The target was bacterial 7,8-dihydroneopterin aldolase: MMGNLAKLTIANLQLYSYHGVSTEEQQLGGRYEVDAELYYDASCAITSDELAWAVNYADVMACIADVVSAKRRRLIETLARDVADAILERFDQVQTVCIRVRKRTVPAGMVVDFVEAEWRSHRHQ

The starting antibody Fv, numbered sequentially along each chain, was: VH: QVQLVQSGAEVKKPGSSVKVSCKASGDTLGNHRISWVRQAPGQGLEWMGGIFIYDGDTNYAPKFQDTVTITADKSTNTVYMEMRSLRSEDTAVYYCASDPPFIINTDSTAPWGQGTLVTVSS VL: QSALTQPASVSGSPGQSITISCTGTSSNIGGLDLISWYQQHPGKAPKLMIFDVSLRPSGVSNRFSGSKSGNTASLTISGLQVEDEADYYCSSGDVKDATWVFGGGTKLTVL

Predicted complex (target, then binder):
Amino acid sequence: MMGNLAKLTIANLQLYSYHGVSTEEQQLGGRYEVDAELYYDASCAITSDELAWAVNYADVMACIADVVSAKRRRLIETLARDVADAILERFDQVQTVCIRVRKRTVPAGMVVDFVEAEWRSHRHQ
Amino acid sequence: QVQLVQSGAEVKKPGSSVKVSCKASGDTLGNHRISWVRQAPGQGLEWMGGIFIYDGDTNYAPKFQDTVTITADKSTNTVYMEMRSLRSEDTAVYYCASDPPFIINTDSTAPWGQGTLVTVSS
Amino acid sequence: QSALTQPASVSGSPGQSITISCTGTSSNIGGLDLISWYQQHPGKAPKLMIFDVSLRPSGVSNRFSGSKSGNTASLTISGLQVEDEADYYCSSGDVKDATWVFGGGTKLTVL
């Protein structure tokens, strides 16, 4: 029998950081936007209506902010993976996480709204 | 919630050096950047350089590259700006300032230190 | 002098809207969205009013708005109040040497 998976969505968490390959990106920085989608077994939390059994979205947001700000990464794909892995490590209830990282400041001569990387991670076993 | 507190005013002679400190306190996130900005009396703001506290990486405006050294002490969360070969035109208020943070549950503010007046006179 | 050009002064009456311009080059304002505006009252440190062209930090009135077009950024203050009288500075990142530059400042007088 499959249990029901709940989905917790964190939409458009905004951070200023210094990821990228170029000197401009690493020295001047820019705005980053993060979406997180967490799929977890909520049957115990729903039955008891207790936060202790649910995934606390404030703790998830803090985890994301810590990872994004901890060091400068060259690729936003690497950043997305690192966020996903940190969430799986810190929140045992989470079975699957999808992370999207958007970079709003692209120091090129071309006009683009953003570039985005998406990463999915699954709990083993 | 970052607060920046600077060392007190200094009076210096031409040719000497000065070292101003800036202590960051409160909730800091990862490798953030502190900049130094000066303002001569009656004049505008001038960016001098900056440092990433965690990794010590620095950059300078070309005008200050040969006379200014910015350092950090991670154990005390303090940044220092040293200016050498002072001239009378270096009389100014010197500010430290952090970059704007964008995080959940915090203000999007960029705190400035209170300023340090350095007077260079013979 | 300053890498970014601002008018030396602007004036307005309470309740009016005023706009302060900041003109740079393609290596700064024209090429990046890393534009900030600072308010400075006499004897005080500057206060961030606008960043990333148009974003307001917490605690800044929505009477303050920012925009850019080409190499020119603009700060608009609507519903002008006496306490808005101050010096205003724009700043921008500059890709040429990965540094920051300021405008020369604009004195706003409220009459």
């Amino acid at each position: 029998m499959m249990g029901n998976l709940a989905k917790l969505t964190i939409a458009n968490l905004q951070l200023y950081s210094y990821h990228g390959v170029s000197t401009e990106e690493q020295q001047l920085g820019g705005r980053y936007e993060v979406d997180a989608e967490l799929y977890y077994d909520a049957s115990c939390a729903i039955t008891s209506d207790e936060l202790a059994w649910a995934v606390n979205y404030a703790d998830v947001m803090a985890c994301i902010a810590d990872v994004v700000s901890a060091k400068r990464r060259r690729l936003i794909e690497t950043l997305a993976r690192d966020v996903a892995d940190a969430i799986l490590e810190r929140f045992d209830q989470v079975q699957t996480v999808c992370i999207r990282v958007r970079k709003r400041t692209v120091p090129a001569g071309m006009v683009v709204d953003f570039v985005e990387a998406e990463w999915r991670s699954h709990r083993h076993q | 919630q970052v607060q920046l507190v600077q060392s007190g005013a200094e009076v210096k002679k031409p040719g000497s050096s000065v070292k101003v400190s800036c202590k960051a306190s409160g909730d800091t996130l990862g490798n953030h950047r502190i900049s130094w900005v000066r303002q001569a009396p009656g004049q505008g703001l001038e960016w001098m350089g900056g440092i990433f506290i965690y990794d010590g990486d620095t950059n300078y405006a070309p005008k200050f590259q040969d006379t200014v050294t910015i350092t950090a002490d991670k154990s005390t969360n303090t940044v220092y700006m040293e200016m050498r070969s002072l001239r009378s035109e270096d009389t100014a208020v010197y500010y430290c300032a952090s970059d704007p943070p964008f995080i959940i549950n915090t203000d999007s503010t960029a705190p400035w230190g209170q300023g340090t007046l350095v007077t260079v006179s013979s | 002098q300053s890498a970014l050009t601002q008018p030396a002064s602007v004036s307005g009456s309470p309740g009016q809207s005023i706009t302060i311009s900041c003109t740079g080059t393609s290596s700064n304002i024209g090429g990046l969205d890393l534009i900030s505006w600072y308010q400075q009252h006499p004897g005080k440190a500057p206060k961030l009013m606008i960043f990333d062209v148009s974003l307001r930090p917490s605690g800044v009135s929505n009477r303050f708005s920012g925009s850019k077009s080409g190499n020119t950024a603009s700060l608009t203050i609507s519903g002008l109040q006496v306490e808005d009288e101050a010096d205003y500075y724009c700043s921008s990142g500059d890709v040429k040497d990965a540094t920051w530059v300021f405008g020369g400042g604009t004195k706003l007088t409220v009459l």

All structures and binding effects here were computed, and none was tested experimentally.

## Heavy-chain I104L + N105V

Heavy-chain I104L + N105V was predicted to leave the complex about as stable as the starting design, the first running best. In CDR-H3, isoleucine 104 had rested against target L13 and M61, whereas leucine met target L15 and R31. Neither residue at 105 made steady contact, and heavy-chain F102 lost target Y16. The loop seemed to trade contacts without profit.

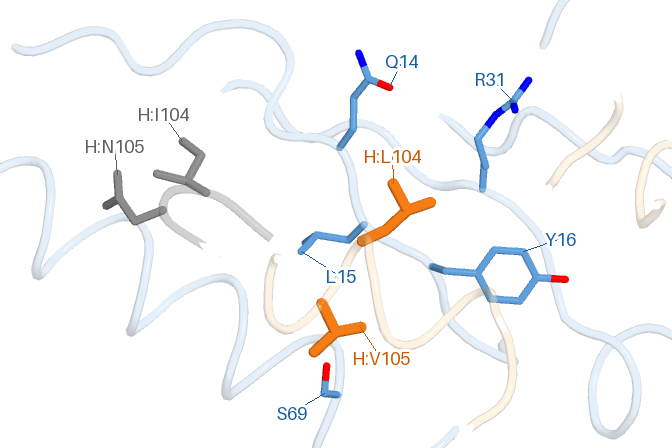
Heavy-chain I104L + N105V near target L15 and R31, with the old binder overlaid on the new pose (old side chains gray, new orange, target blue). Dashes in these pictures mark polar contacts in a single prediction; only those that persist from model to model count as bonds in the text.

## Heavy-chain N31R + light-chain L32M

Against the running best, heavy-chain N31R + light-chain L32M likely tied on binding. The CDR-H1 arginine formed a salt bridge with target D66 but lost the backbone hydrogen bond to target S69. The CDR-L1 methionine settled against target L28, which leucine had only grazed. Exposed salt bridges often yield little, because both charges must shed water.

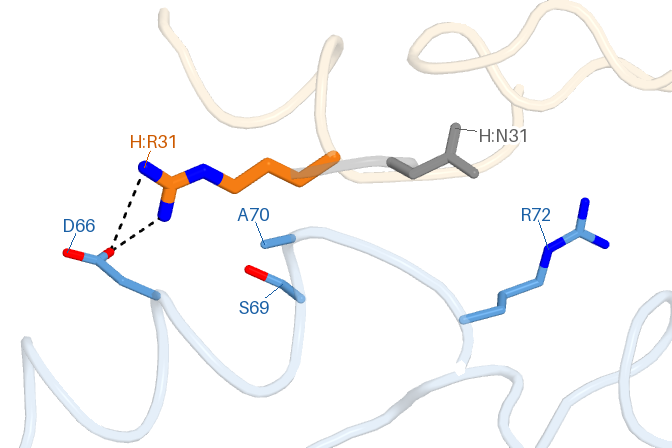
Heavy-chain N31R beside target D66 and S69.

## Heavy-chain D55W

In the heavy-chain D55W variant, predicted recognition of the target was intact. This CDR-H2 position exchanged a salt bridge with target R72 for packing against target Y18, K71 and R72, while heavy-chain F52 lost R72. The broad ring may have compensated for the missing charge.

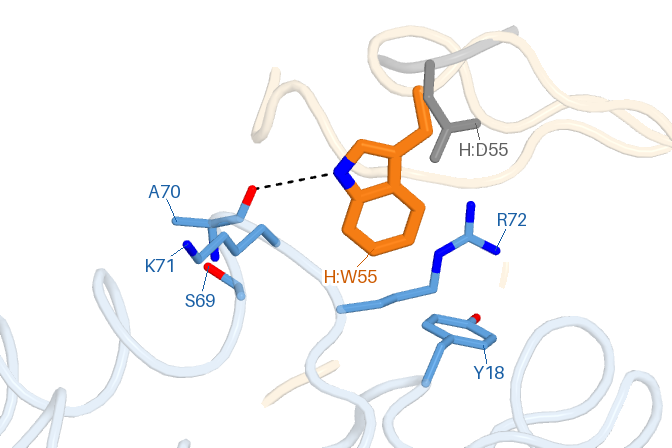
Heavy-chain D55W with target Y18, K71 and R72.

## Heavy-chain L29I

The heavy-chain L29I variant looked like neither a better nor a worse binder in the model. Leucine had skimmed target D66 and S69, and isoleucine leaned more firmly on D66. A hydrocarbon offers an acid no polar partner, which may explain the tie.

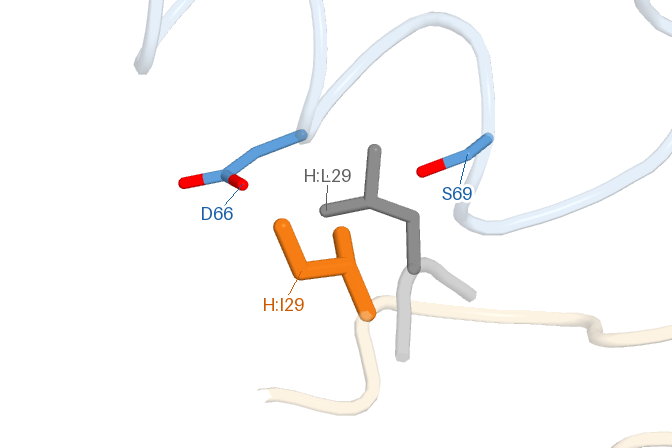
Heavy-chain L29I near target D66 and S69.

## Heavy-chain N59T + light-chain L34V

With heavy-chain N59T + light-chain L34V, binding would probably have been untouched. In CDR-H2, threonine hydrogen-bonded to target Q27, where asparagine had simply packed. In CDR-L1, the shorter valine gave up leucine's close fit against target L28 and T105. Gain and loss may have canceled.

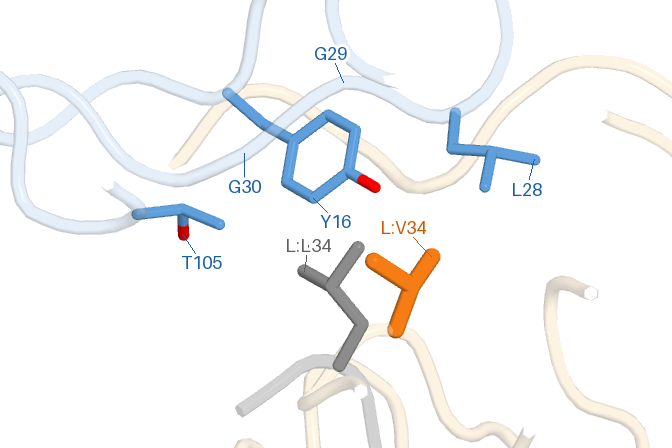
Light-chain L34V near target Y16, L28 and T105.

## Light-chain T99I

The computed outcome of light-chain T99I was an essentially unchanged complex. Both side chains at this CDR-L3 position only brushed target L28, so the extra hydrophobic surface apparently had little to bury itself against.

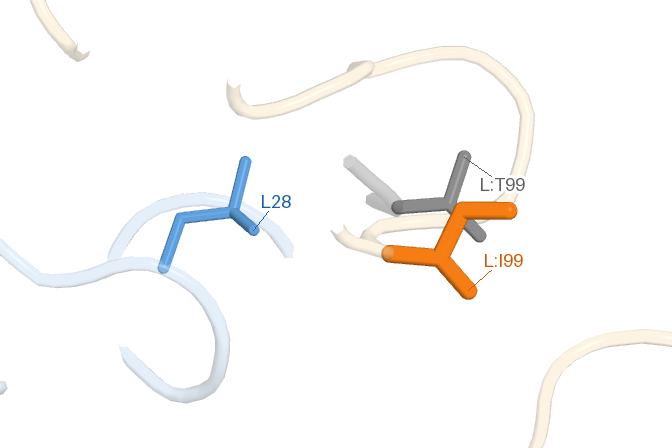
Light-chain T99I near target L28.

## Heavy-chain N31D + light-chain D94N

Against the running best, heavy-chain N31D + light-chain D94N likely came out even on binding. Aspartate 31 kept the hydrogen bond to target S69, which ran between backbones and needed no particular side chain. Position 94 in CDR-L3 stayed at the fringe of target L28, charged or neutral.

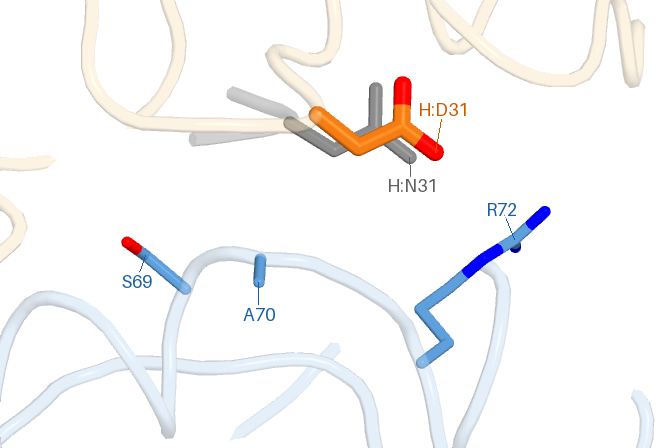
Heavy-chain N31D beside target S69, A70 and R72.

## Heavy-chain D55S + F102Y

In the heavy-chain D55S + F102Y variant, modeled recognition was poorer. Serine lost the salt bridge to target R72 without supplying tryptophan's packing. Tyrosine 102 retained target Y16, adding a backbone hydrogen bond there and contact with target S69, but left target L15. Heavy-chain D57 also lost its hydrogen bond to target Q27. Either substitution could have been responsible.

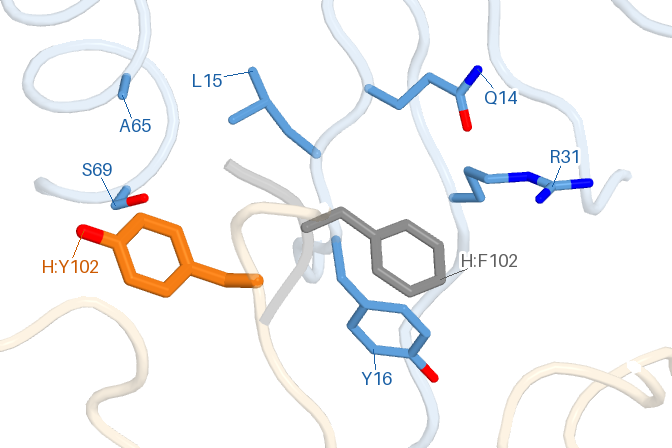
Heavy-chain F102Y among target L15, Y16 and S69.

## Heavy-chain R33Q + P100V

The heavy-chain R33Q + P100V variant looked like a better binder in the predictions. Glutamine in CDR-H1 preserved arginine's hydrogen bond to the target Q27 backbone and added contact with target Y18. Valine in CDR-H3 nestled against target Y16, which proline had hardly reached. Closer packing on these aromatic rings plausibly helped, though neither substitution was tried alone. Both were carried forward in the new running best.

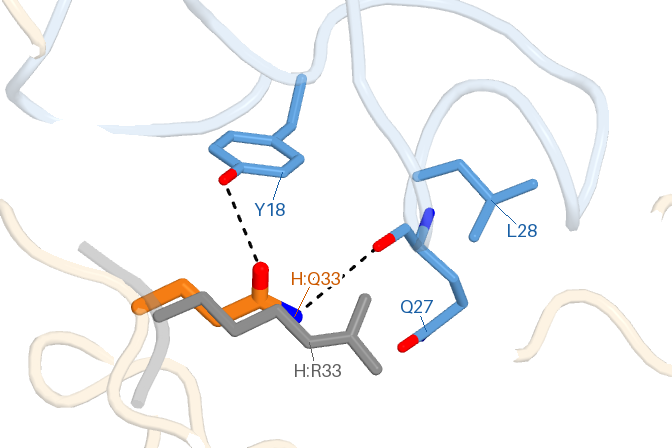
Heavy-chain R33Q with target Y18, Q27 and L28.

## Heavy-chain D57R + light-chain L34T

Had heavy-chain D57R + light-chain L34T been made, binding would probably have been compromised. The CDR-H2 aspartate had hydrogen-bonded to target Q27 and formed a salt bridge with target R72. Arginine reached the target Q26 backbone but placed a positive charge beside R72. Threonine 34 kept target Y16 while losing target L28 and T105. Since valine had shed similar contacts in a tied variant, charge repulsion was the likelier cause.

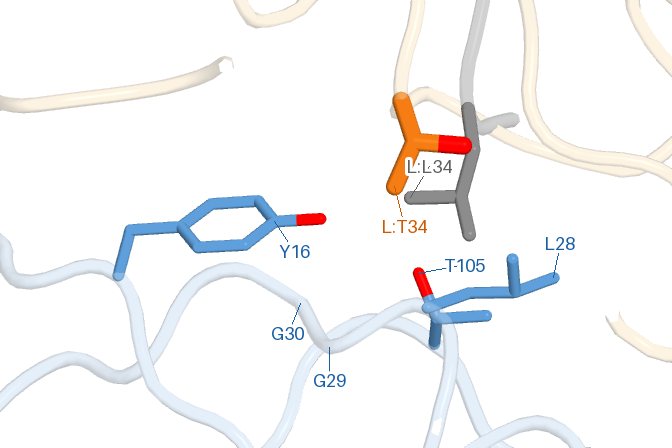
Light-chain L34T near target Y16, L28 and T105.

## Light-chain D33Y

Light-chain D33Y was predicted to stabilize the complex. The CDR-L1 aspartate had made no lasting contact, whereas tyrosine hydrogen-bonded to target E24 and lay against target E24, L28, G29 and T105. Light-chain L34 relinquished L28 and T105, and light-chain L32 gained target P107. Tyrosine probably suited this mixed surface by offering both a broad ring and a hydrogen-bond donor. This variant became the running best.

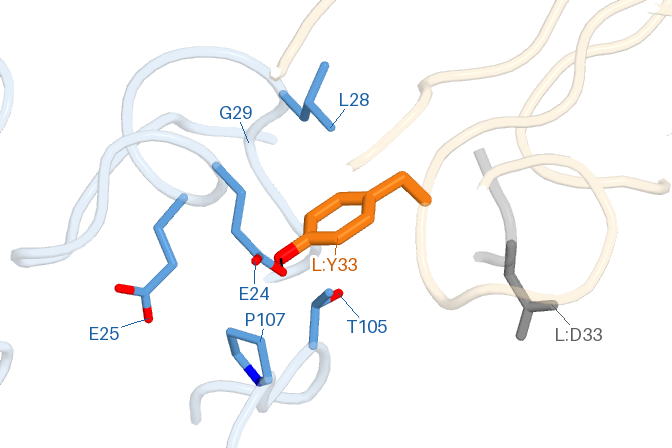
Light-chain D33Y with target E24, L28, G29 and T105, the old binder overlaid on the new pose.

## Heavy-chain L29F

Against the running best, heavy-chain L29F likely lost on binding. Neither residue held the target steadily, yet light-chain Y33 lost its packing against target E24 and L28. Given that isoleucine had been tolerated earlier, the bulkier ring may have disturbed CDR-H1 and shifted the pose.

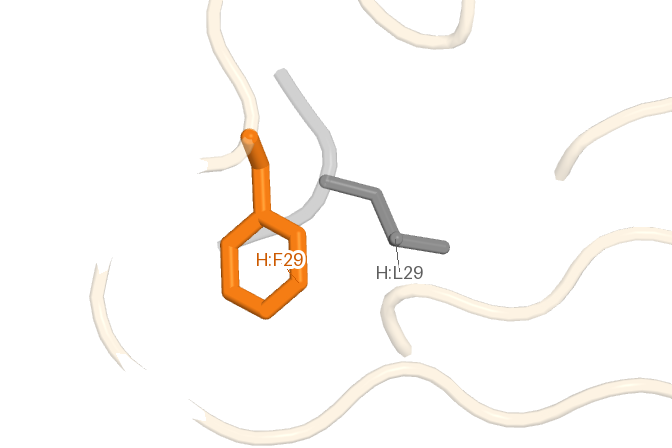
Heavy-chain L29F, with no target residue close enough to draw.

## Heavy-chain H32P + F102V

In the heavy-chain H32P + F102V variant, predicted recognition was far poorer. Phenylalanine 102 had by then spanned target L15, Y16, A65, V68 and S69, and valine kept only its backbone hydrogen bond to Y16. Removing the ring probably left this largely hydrophobic patch underfilled. Position 32 had no steady contact before or after, but proline could also have distorted CDR-H1.

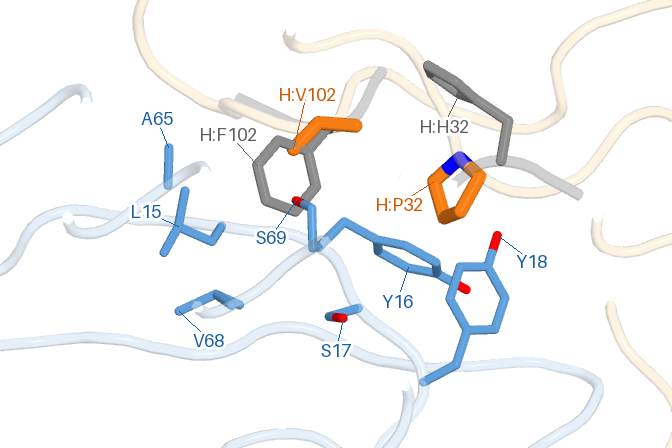
Heavy-chain H32P + F102V with target L15, Y16, A65, V68 and S69.

## Heavy-chain G30T

The heavy-chain G30T variant looked like a worse binder in the model. Neither residue engaged the target, and although light-chain Y33 lost target T105, the contacts did not clearly explain the decline. Glycine may have allowed a CDR-H1 backbone shape unfavorable to threonine.

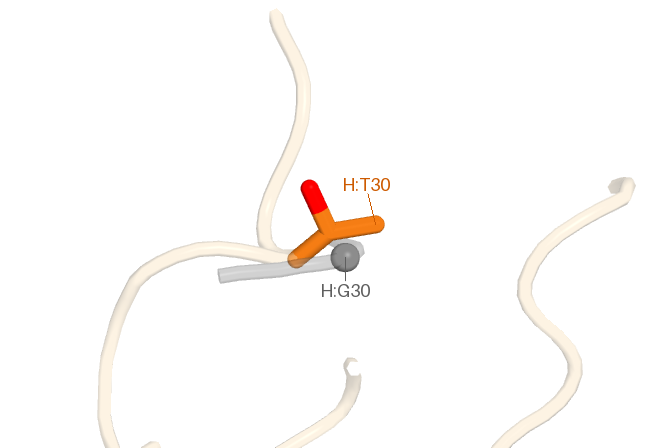
Heavy-chain G30T, with no target residue in drawing range.

## Heavy-chain F52M + light-chain G93R

With heavy-chain F52M + light-chain G93R, binding would probably have been severely compromised. The CDR-H2 phenylalanine had touched target Y18 and R72, but methionine kept only Y18. Arginine in CDR-L3 pressed against target L28, where glycine had made only glancing contact. Heavy-chain D57 and D99 lost their hydrogen bonds to target Q27 and Y18, respectively. The missing ring, the added bulk or both may have unsettled the interface.

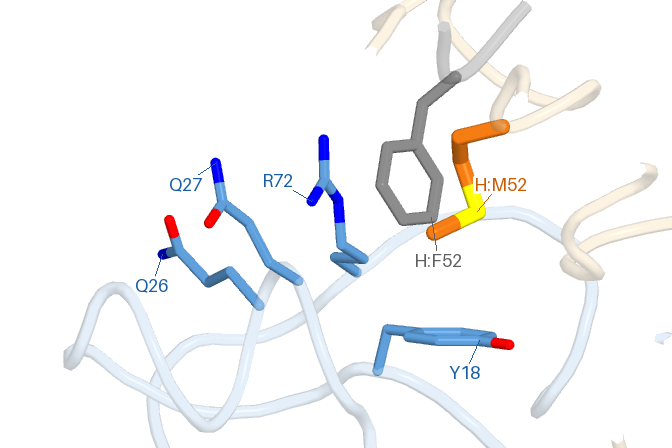
Heavy-chain F52M near target Y18, Q27 and R72.

## Light-chain D94E

The computed outcome of light-chain D94E was a less stable complex. Both acids merely skirted target L28, but light-chain Y33 lost its packing against target E24, L28 and T105. Asparagine, close to aspartate in size, had been tolerated in an earlier pair, so glutamate's extra length may have disturbed the neighboring loop.

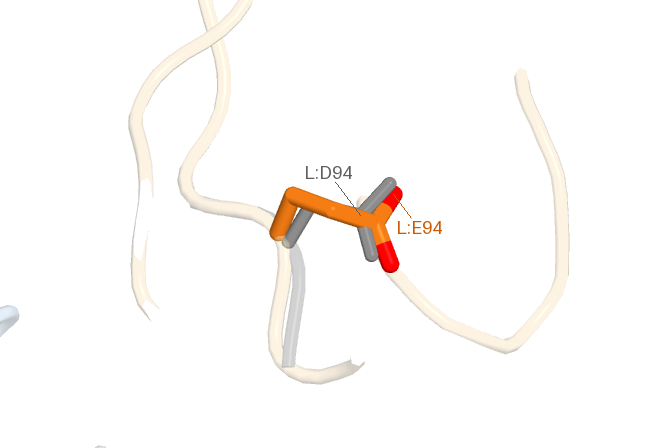
Light-chain D94E, with no target residue near enough to show.

## Light-chain V95I + W100I

Against the running best, light-chain V95I + W100I was predicted to lose on binding. In CDR-L3, isoleucine 95 preserved valine's contact with target E24, but isoleucine 100 scarcely reached target L28, which tryptophan had covered. Heavy-chain D99 also lost its hydrogen bond to target Y18. Loss of the large ring was the more plausible cause, although it was not isolated.

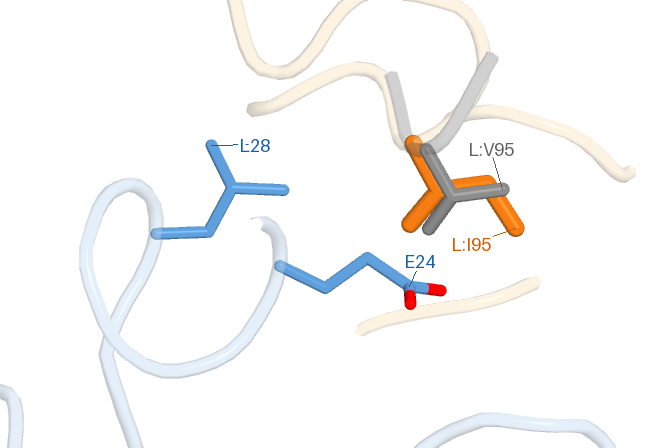
Light-chain V95I near target E24 and L28.

## What the predictions favored

The best design overall carried heavy-chain R33Q + P100V and light-chain D33Y: VH: QVQLVQSGAEVKKPGSSVKVSCKASGDTLGNHQISWVRQAPGQGLEWMGGIFIYDGDTNYAPKFQDTVTITADKSTNTVYMEMRSLRSEDTAVYYCASDVPFIINTDSTAPWGQGTLVTVSS VL: QSALTQPASVSGSPGQSITISCTGTSSNIGGLYLISWYQQHPGKAPKLMIFDVSLRPSGVSNRFSGSKSGNTASLTISGLQVEDEADYYCSSGDVKDATWVFGGGTKLTVL

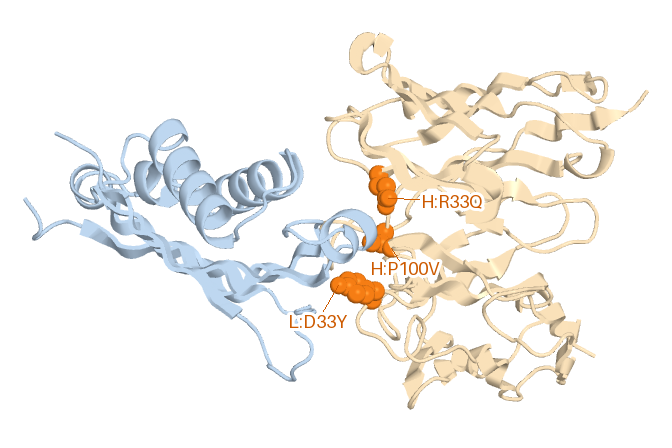
The final complex, with the target pale blue, the binder pale orange and side chains that differ from the start as orange spheres.

The final interface was modeled with moderate confidence, and the predictions favored aromatic side chains on its main patches. Heavy-chain F102 covered target L15, Y16, A65 and V68, and heavy-chain F52 met target Y18 and R72. Light-chain W100 and Y33 covered target L28, with the tyrosine also hydrogen-bonding to target E24. Heavy-chain Q33 and V100 were favored as a pair, though their contacts were not evident in the final model.

Around these rings, the models favored acidic partners: heavy-chain D57 for target R72 and Q27, heavy-chain D99 for target Y18, and light-chain D52 for target R31. Heavy-chain 55 accepted either aspartate or tryptophan beside R72.

The predictions argued against placing a positive charge near target R72 or replacing the interface rings with nonaromatic residues, although that evidence came from paired substitutions. They also disfavored phenylalanine at heavy-chain 29, threonine at heavy-chain 30 and glutamate at light-chain 94, where a larger side chain lowered predicted binding despite little or no contact with the target.